User: The target is a DUF4160 domain-containing protein from Actinomycetota, and the binder is a nanobody. Where do they meet?

Target sequence: MPVISMFFGIIITMNAGDHVPPHVHARYQGHEAAFTFDGRTLKGDLPRKQRTLVEAWILLHAEELEADWELARNLEHPFRIDPLR

Starting nanobody, numbered sequentially along the chain: ELQLVESGGGLVQAGGSLTVSCAASGSSFRILGMGWSRQAPGKERELVAEIYEDGYIDYADTVKGRFTISRDNAKNTLYLQMNSLKPEDTAMYYCAAYVESGDTFEYMEYWGQGTQVTVSG

The two are predicted to dock like this:
Amino acid sequence: MPVISMFFGIIITMNAGDHVPPHVHARYQGHEAAFTFDGRTLKGDLPRKQRTLVEAWILLHAEELEADWELARNLEHPFRIDPLR
Amino acid sequence: ELQLVESGGGLVQAGGSLTVSCAASGSSFRILGMGWSRQAPGKERELVAEIYEDGYIDYADTVKGRFTISRDNAKNTLYLQMNSLKPEDTAMYYCAAYVESGDTFEYMEYWGQGTQVTVSG
Repeated sequence: MPVISMFFGIIITMNAGDHVPPHVHARYQGHEAAFTFDGRTLKGDLPRKQRTLVEAWILLHAEELEADWELARNLEHPFRIDPLR
Repeated sequence: ELQLVESGGGLVQAGGSLTVSCAASGSSFRILGMGWSRQAPGKERELVAEIYEDGYIDYADTVKGRFTISRDNAKNTLYLQMNSLKPEDTAMYYCAAYVESGDTFEYMEYWGQGTQVTVSG
């Protein structure tokens, strides 16, 4: 899955082509979870702090995430999105 | 393929110091972050320290103030300086690298074989 952002030890990746809702994956220290673009956890688990950071980042970048999803659906490379600062 | 080779482990007296290192070799990778984990006999593997390309560094509470993680980008080598060592620091220390491939930007993780650190006394 292509990397689209990284912040505070969290790595965000995206892969489209499934029948599932638009989503990203977040990884932190052996944990992994998938999130929809409204910030809800679709699958997996992160520690509470990191979950909250990912949710905030998603809310700030929802339009860019939708654009990246459309690129990935069309077999194009998603662009990098600014990290949470 | 990225390869990670740890070295510098050994036997040290309690209160002593030791530096372990991890050499990364390979082509067509961007290293997003690197870290050290350890596993003591009868225990689960635990994170010790991480360093990311954006400068983010994190330590386990049990090693804060005693251990220092650093990276020499020119040599692609990760270091862990361990001071004030205690018997409970005895473990196999593993290097990890979190990377993206240079041509497809695919996320990948690589692990070394580990280096043993034994603290006596």

Advisor: The site combines the target's N-terminus, strand residues M6, I11, T13 and R27, and loops carrying F8, G9, Q29, H77 and R80. The nanobody reaches it mainly through CDR2 and CDR3. All structures and binding outcomes here are computed predictions, not laboratory measurements.

User: What does R30E+E106M do to the nanobody?

Advisor: Binder R30 sits near the similarly charged target R80, while binder E106 touches target M1 and hydrogen bonds to its backbone. Predicted affinity falls, so the start remains the current lead. Binder E30 finds no lasting partner. M106 rests against target M1 and P2 without that hydrogen bond, and binder T104 loses its bond to target H77. These losses may outweigh any relief from repulsion.

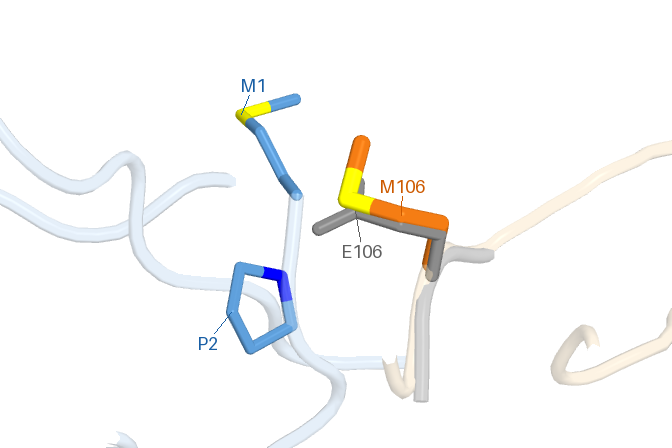
E106M beside target M1 and P2, with the old side chain gray, the new one orange and target residues blue. These views use one predicted model apiece and draw its polar contacts as dashes; a bond that most other predictions lack is treated as absent in the text.

User: What about R30I+E100Y+E106V+E109Q?

Advisor: Besides the same two positions, this changes E100 and E109, which form salt bridges with target R80 and R27 respectively. Predicted affinity is far lower, and the variant cannot be placed reliably. Removing three acidic side chains from this interface is a plausible cause.

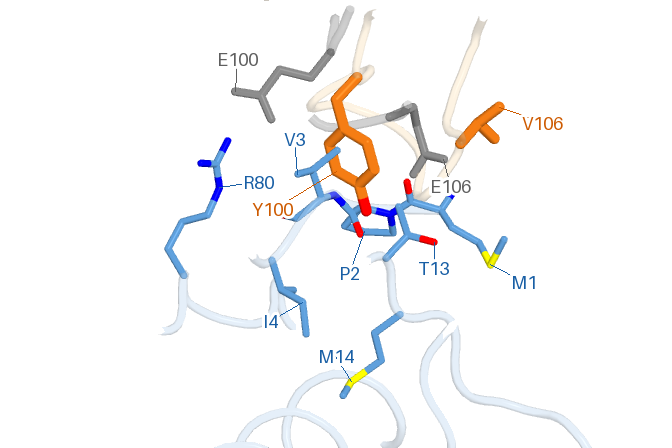
E100Y+E106V overlaid on the earlier pose, near target M1, V3 and R80.

User: And Y56F+E109H?

Advisor: Y56 lies against target F8 and G9, and E109 pairs with target R27. The combination is predicted to be very damaging, with no dependable binding geometry. Since phenylalanine keeps the ring, the lost charge is the likelier culprit, though neither replacement is tested alone.

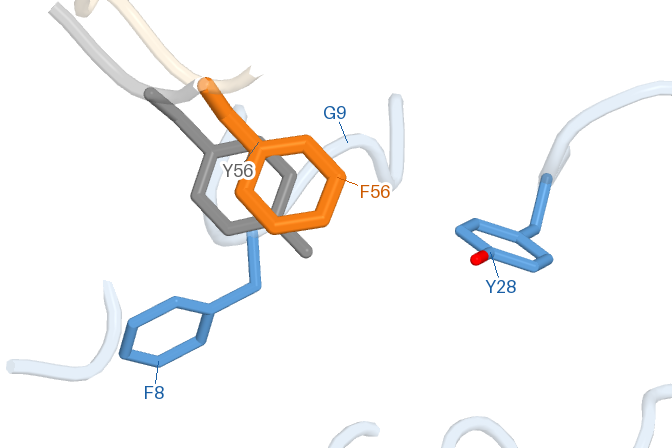
Y56F with target F8, G9 and Y28.

User: How does L32Y+Y98D fare?

Advisor: L32 in CDR1 contacts target V3, and Y98 in CDR3 grazes target I11. Predicted affinity falls steeply, leaving the complex unresolved. Tyrosine might crowd this nonpolar patch, and aspartate would bring a charge to its edge.

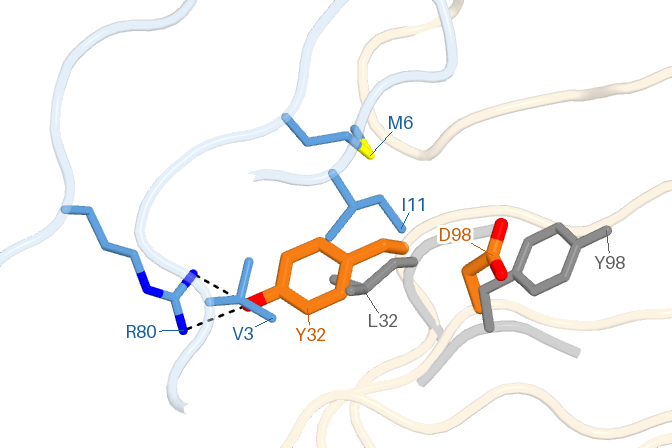
L32Y+Y98D among target V3, M6, I11 and R80.

User: What happens with D58I+E106N+Y107W?

Advisor: D58 hydrogen bonds to target Q29, and E106 to target M1. Y107 pairs its backbone with that of target M1, nestles among target V3, I11, T13 and R27, and hydrogen bonds to that arginine. The variant is predicted to impair binding severely. No reliable arrangement emerges, perhaps because tryptophan fits the tyrosine's space poorly and isoleucine cannot supply the aspartate's hydrogen bond.

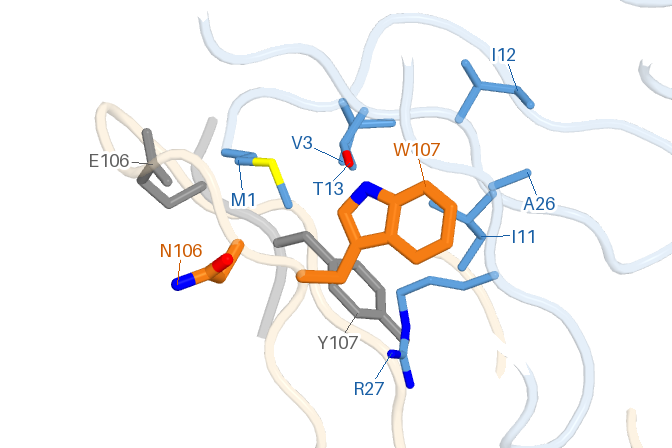
Y107W+E106N overlaid on the earlier pose, near target M1, I11 and R27.

User: And L32M+E53Y+Y107E?

Advisor: L32 meets target V3, E53 leans on target M6, and Y107 covers the patch around target I11. Predicted affinity is much lower, with no trustworthy placement. Glutamate at 107 probably puts a charge where a ring shields nonpolar surface.

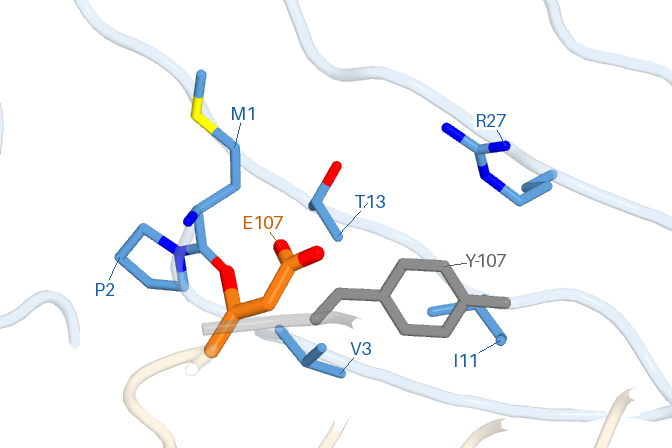
Y107E with target M1, V3, I11, T13 and R27.

User: What does D54W+Y107M give?

Advisor: D54 in CDR2 touches target M6, while Y107 spans the target's N-terminus and strands. This is predicted to be highly damaging, and the new contacts are uncertain. Methionine is hydrophobic but may be a poor substitute for a flat ring, or the bulky tryptophan could be responsible.

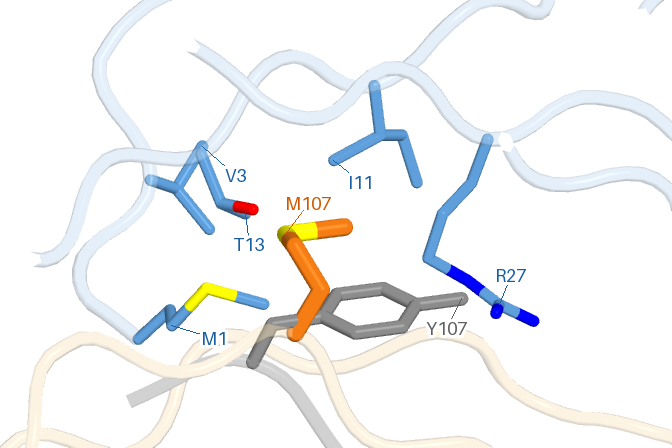
Y107M overlaid on the earlier pose, near target V3, I11, T13 and R27.

User: How about Y56W+E100A?

Advisor: Y56 rests on target F8 and G9, and E100 forms the salt bridge with target R80. Predicted affinity rises, making this the current lead. The nanobody shifts, with W56 reaching target R85 and A100 holding no steady contact. Binder L32 gains target M6, and framework S37 and E44 hydrogen bond to target Q29 and H31 respectively. Binder L47, Y52 and E53 lose their packing against target Q29, G9 and M6. The gain may come from the rearrangement as a whole.

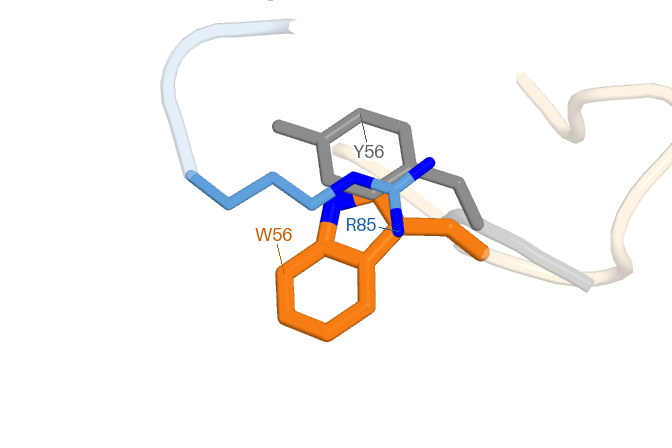
Y56W near target R85, with the old binder overlaid on the new pose.

User: What follows from Y52F+W56Y+F105W+E106D?

Advisor: Y52 touches target M6 and bonds to the backbone of target F8 and G9, while W56 contacts target R85. F105 lies against target V3 and R80, and E106 bonds to target M1. The set is predicted to be advantageous and becomes the current lead.

The pose shifts again, trading the two framework hydrogen bonds for renewed packing by binder L47 and E53. F52 covers target M6 and G9, and Y56 returns to target F8 and G9. W105 keeps a backbone bond to target V3 and contact with target R80, while D106 only brushes target M1 and P2. A better fit of CDR2 around target G9 may contribute, but no single replacement can take the credit.

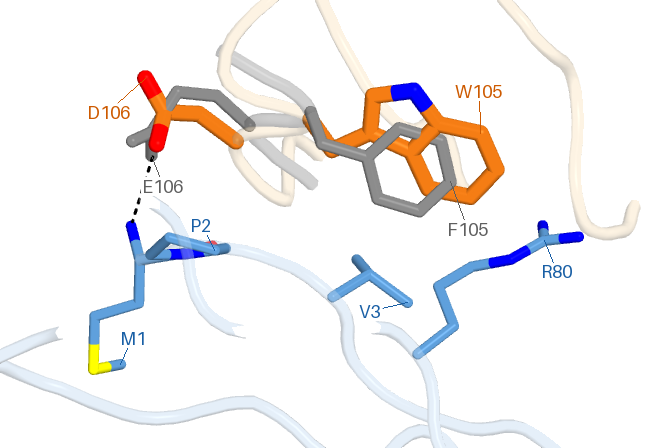
F105W+E106D with target M1, P2, V3 and R80.

User: And E50F+Y107E?

Advisor: E50 lightly touches target Q29, and Y107 still sits among target V3, I11, T13 and R27. Predicted affinity falls sharply, with no settled pose. Both variants carrying Y107E fare badly, suggesting that a possible charge pair with target R27 cannot replace the ring's packing.

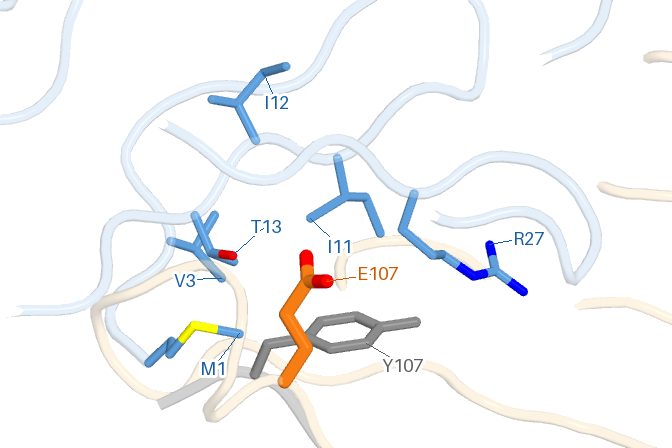
Y107E overlaid on the earlier pose, near target V3, I11, T13 and R27.

User: What about E53V+D54M?

Advisor: Both acidic CDR2 residues rest against target M6. Replacing them is predicted to impair binding greatly. The nanobody moves: M54 contacts target G39, E55 and I58, with a backbone bond to that glutamate, and V53 skims target E55 and L59. A greasier loop tip may favor a different surface at the expense of the original fit.

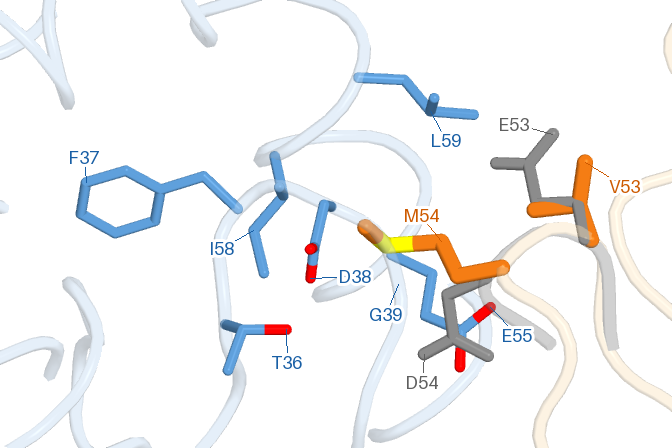
D54M+E53V near target G39, E55, I58 and L59, with the old binder overlaid on the new pose.

User: How does F52Y+D54N+V99T compare?

Advisor: F52 contacts target M6 and G9, D54 touches target M6, and V99 has no regular partner. Predicted affinity is far lower, and the pose is uncertain. The contacts do not explain so large an effect from such mild replacements, especially as tyrosine occupies position 52 in earlier leads.

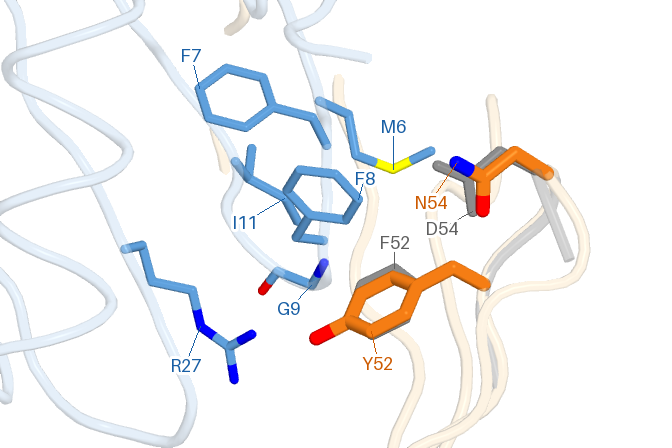
F52Y+D54N overlaid on the earlier pose, near target M6, G9 and I11.

User: And E53L+D106W+Y107S?

Advisor: E53 meets target M6, D106 grazes target M1 and P2, and Y107 fills the patch beside target R27. The variant is predicted to be severely damaging and has no convincing placement. Serine probably leaves that patch uncovered, although the other replacements may add to the loss.

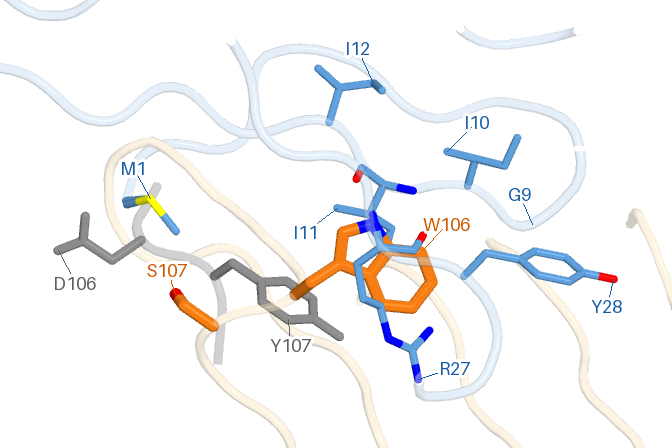
Y107S+D106W overlaid on the earlier pose, near target M1, I11 and R27.

User: What does E50R+Y98R+Y107V do?

Advisor: E50 makes slight contact with target Q29, and Y98 with target I11 and R27, both of which binder Y107 presses against. Predicted affinity falls a long way, without a credible pose. Two added arginines could repel target R27, and valine lacks the ring's reach.

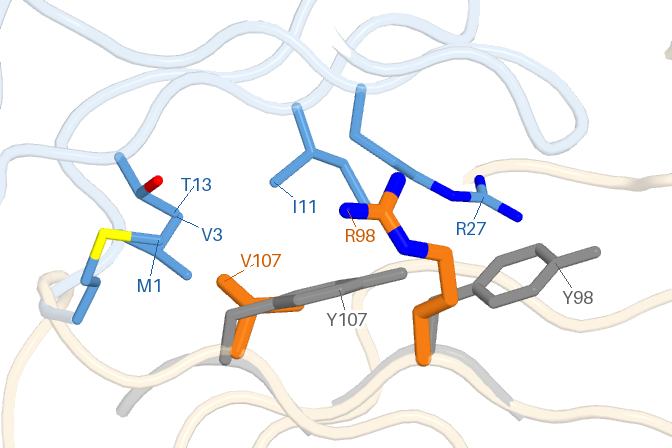
Y107V+Y98R overlaid on the earlier pose, near target V3, I11 and R27.

User: How about S28G+A100E+G102V?

Advisor: S28 in CDR1 and G102 in CDR3 have no consistent target contact, and A100 just reaches target V3. The trio is predicted to improve binding and is carried forward as the current lead. E100 restores the salt bridge with target R80, while G28 and V102 make no stable contacts. Binder F52 adds target I11, and W105 adds target P2 and H77 as binder T104 stops packing against that histidine. The bridge plausibly helps, but an earlier variant advances without it, so changes in loop shape may matter too.

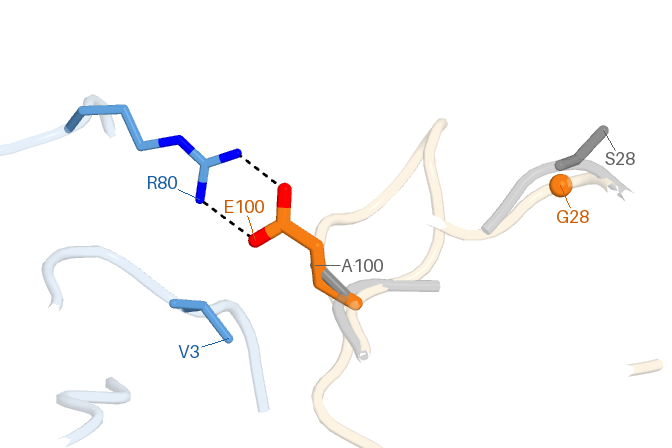
A100E+S28G with target V3 and R80.

User: And R30Q+F52S?

Advisor: R30 remains close to target R80, and F52 now covers target M6, G9 and I11. Predicted affinity is much lower. Q30 has no steady partner, and S52 merely brushes target G9. Lost aromatic packing is the simplest reading, though a contribution from R30Q cannot be excluded.

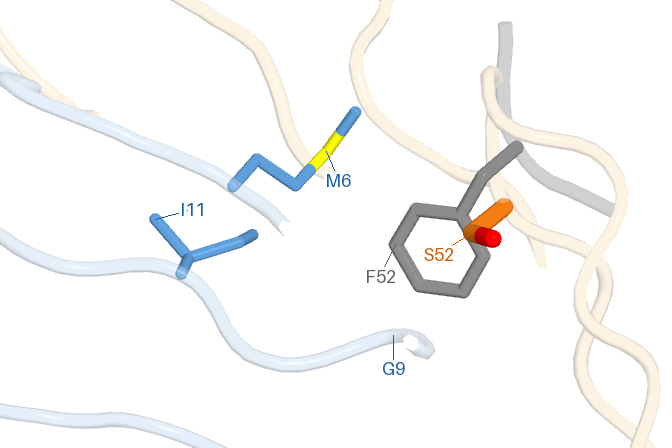
F52S with target M6, G9 and I11.

User: What happens with F52K+E53R+D54Q?

Advisor: All three original residues touch target M6, with F52 also reaching target G9 and I11. This is predicted to impair binding heavily, and no clear complex forms. Lysine probably suits the nonpolar surface poorly, and the loop also switches from negative to positive charge.

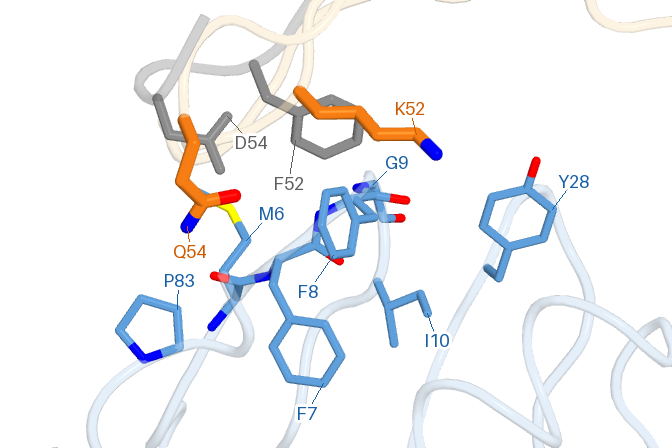
F52K+D54Q overlaid on the earlier pose, near target M6, F8 and G9.

User: What about D103E+Y107H?

Advisor: D103 skims target H77, while Y107 contacts target V3, I11, T13 and R27 and bonds to the backbone of target M1. Predicted affinity falls substantially. E103 holds no lasting contact. H107 keeps target M1, V3 and T13 but misses target I11 and R27. Despite some new contacts nearby, binder E100 loses its salt bridge, and T104 and W105 lose their backbone bonds to target H77 and V3. The smaller, more polar ring may unsettle much of CDR3.

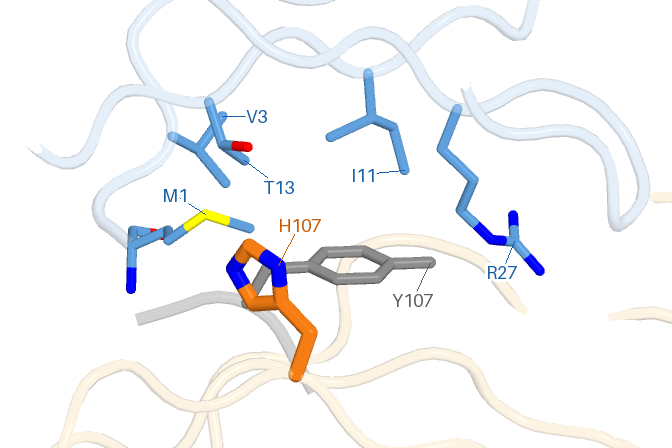
Y107H with target M1, V3, I11, T13 and R27.

User: And F52R+D54I+Y98D+E109L?

Advisor: F52 and D54 share target M6, Y98 lightly contacts target I11, and E109 pairs with target R27. The combination is predicted to be very damaging, with no reliable geometry. It likely suffers from placing charges beside nonpolar surface while removing a salt bridge.

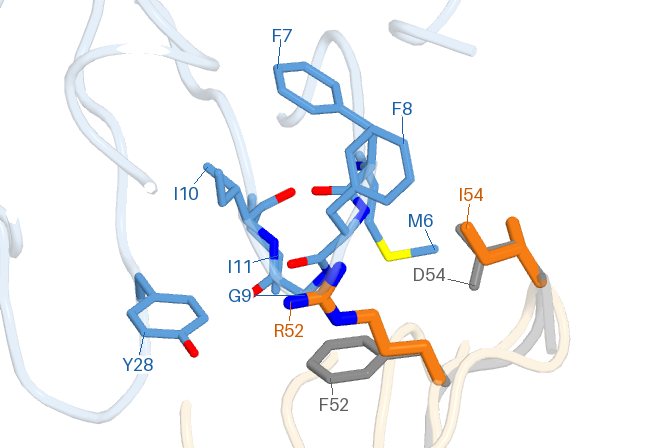
F52R+D54I overlaid on the earlier pose, near target M6, G9 and I11.

User: Which design ranks highest overall?

Advisor: The current lead, which differs from the start by S28G+Y52F+G102V+F105W+E106D. Its predicted affinity is far higher than the start's, and its interface is modelled with confidence.

Final sequence: ELQLVESGGGLVQAGGSLTVSCAASGSGFRILGMGWSRQAPGKERELVAEIFEDGYIDYADTVKGRFTISRDNAKNTLYLQMNSLKPEDTAMYYCAAYVESVDTWDYMEYWGQGTQVTVSG

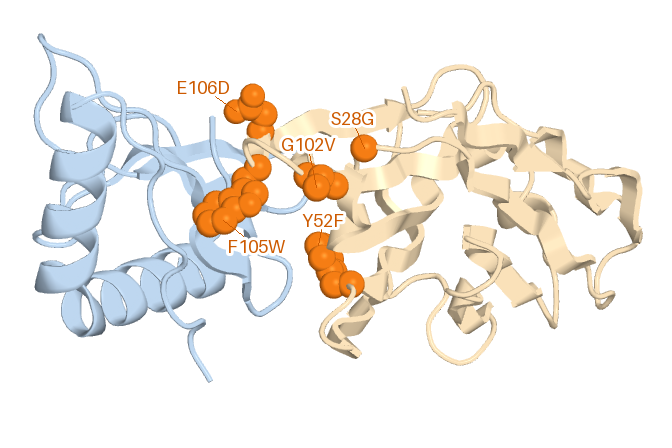
The whole final complex, with the target pale blue, the binder pale orange and side chains that differ from the start as orange spheres.

User: What does this target want from a binder?

Advisor: The predictions favor aromatic packing flanked by acidic residues. In CDR3, that means tyrosine at 107 over target V3, I11, T13 and R27, and a large ring such as W105 against target P2, H77, F79 and R80. Both also pair their backbones with the target's N-terminal segment. Glutamates at binder positions 100 and 109 complement target R80 and R27, although the first is dispensable in one shifted pose.

In CDR2, the favored pattern is phenylalanine at 52 over target M6, G9 and I11, an aromatic residue at 56, and acidic residues at 53 and 54. Binder E50 and D58 hydrogen bond to target Q29, with framework L47 alongside.

The predictions argue against replacing binder Y107, putting small or basic residues at 52, making 53 and 54 hydrophobic, adding charge at 98, or removing the acid at 106 or 109. Because every variant combines replacements, these preferences are inferences from recurring patterns, with Y107 the best supported.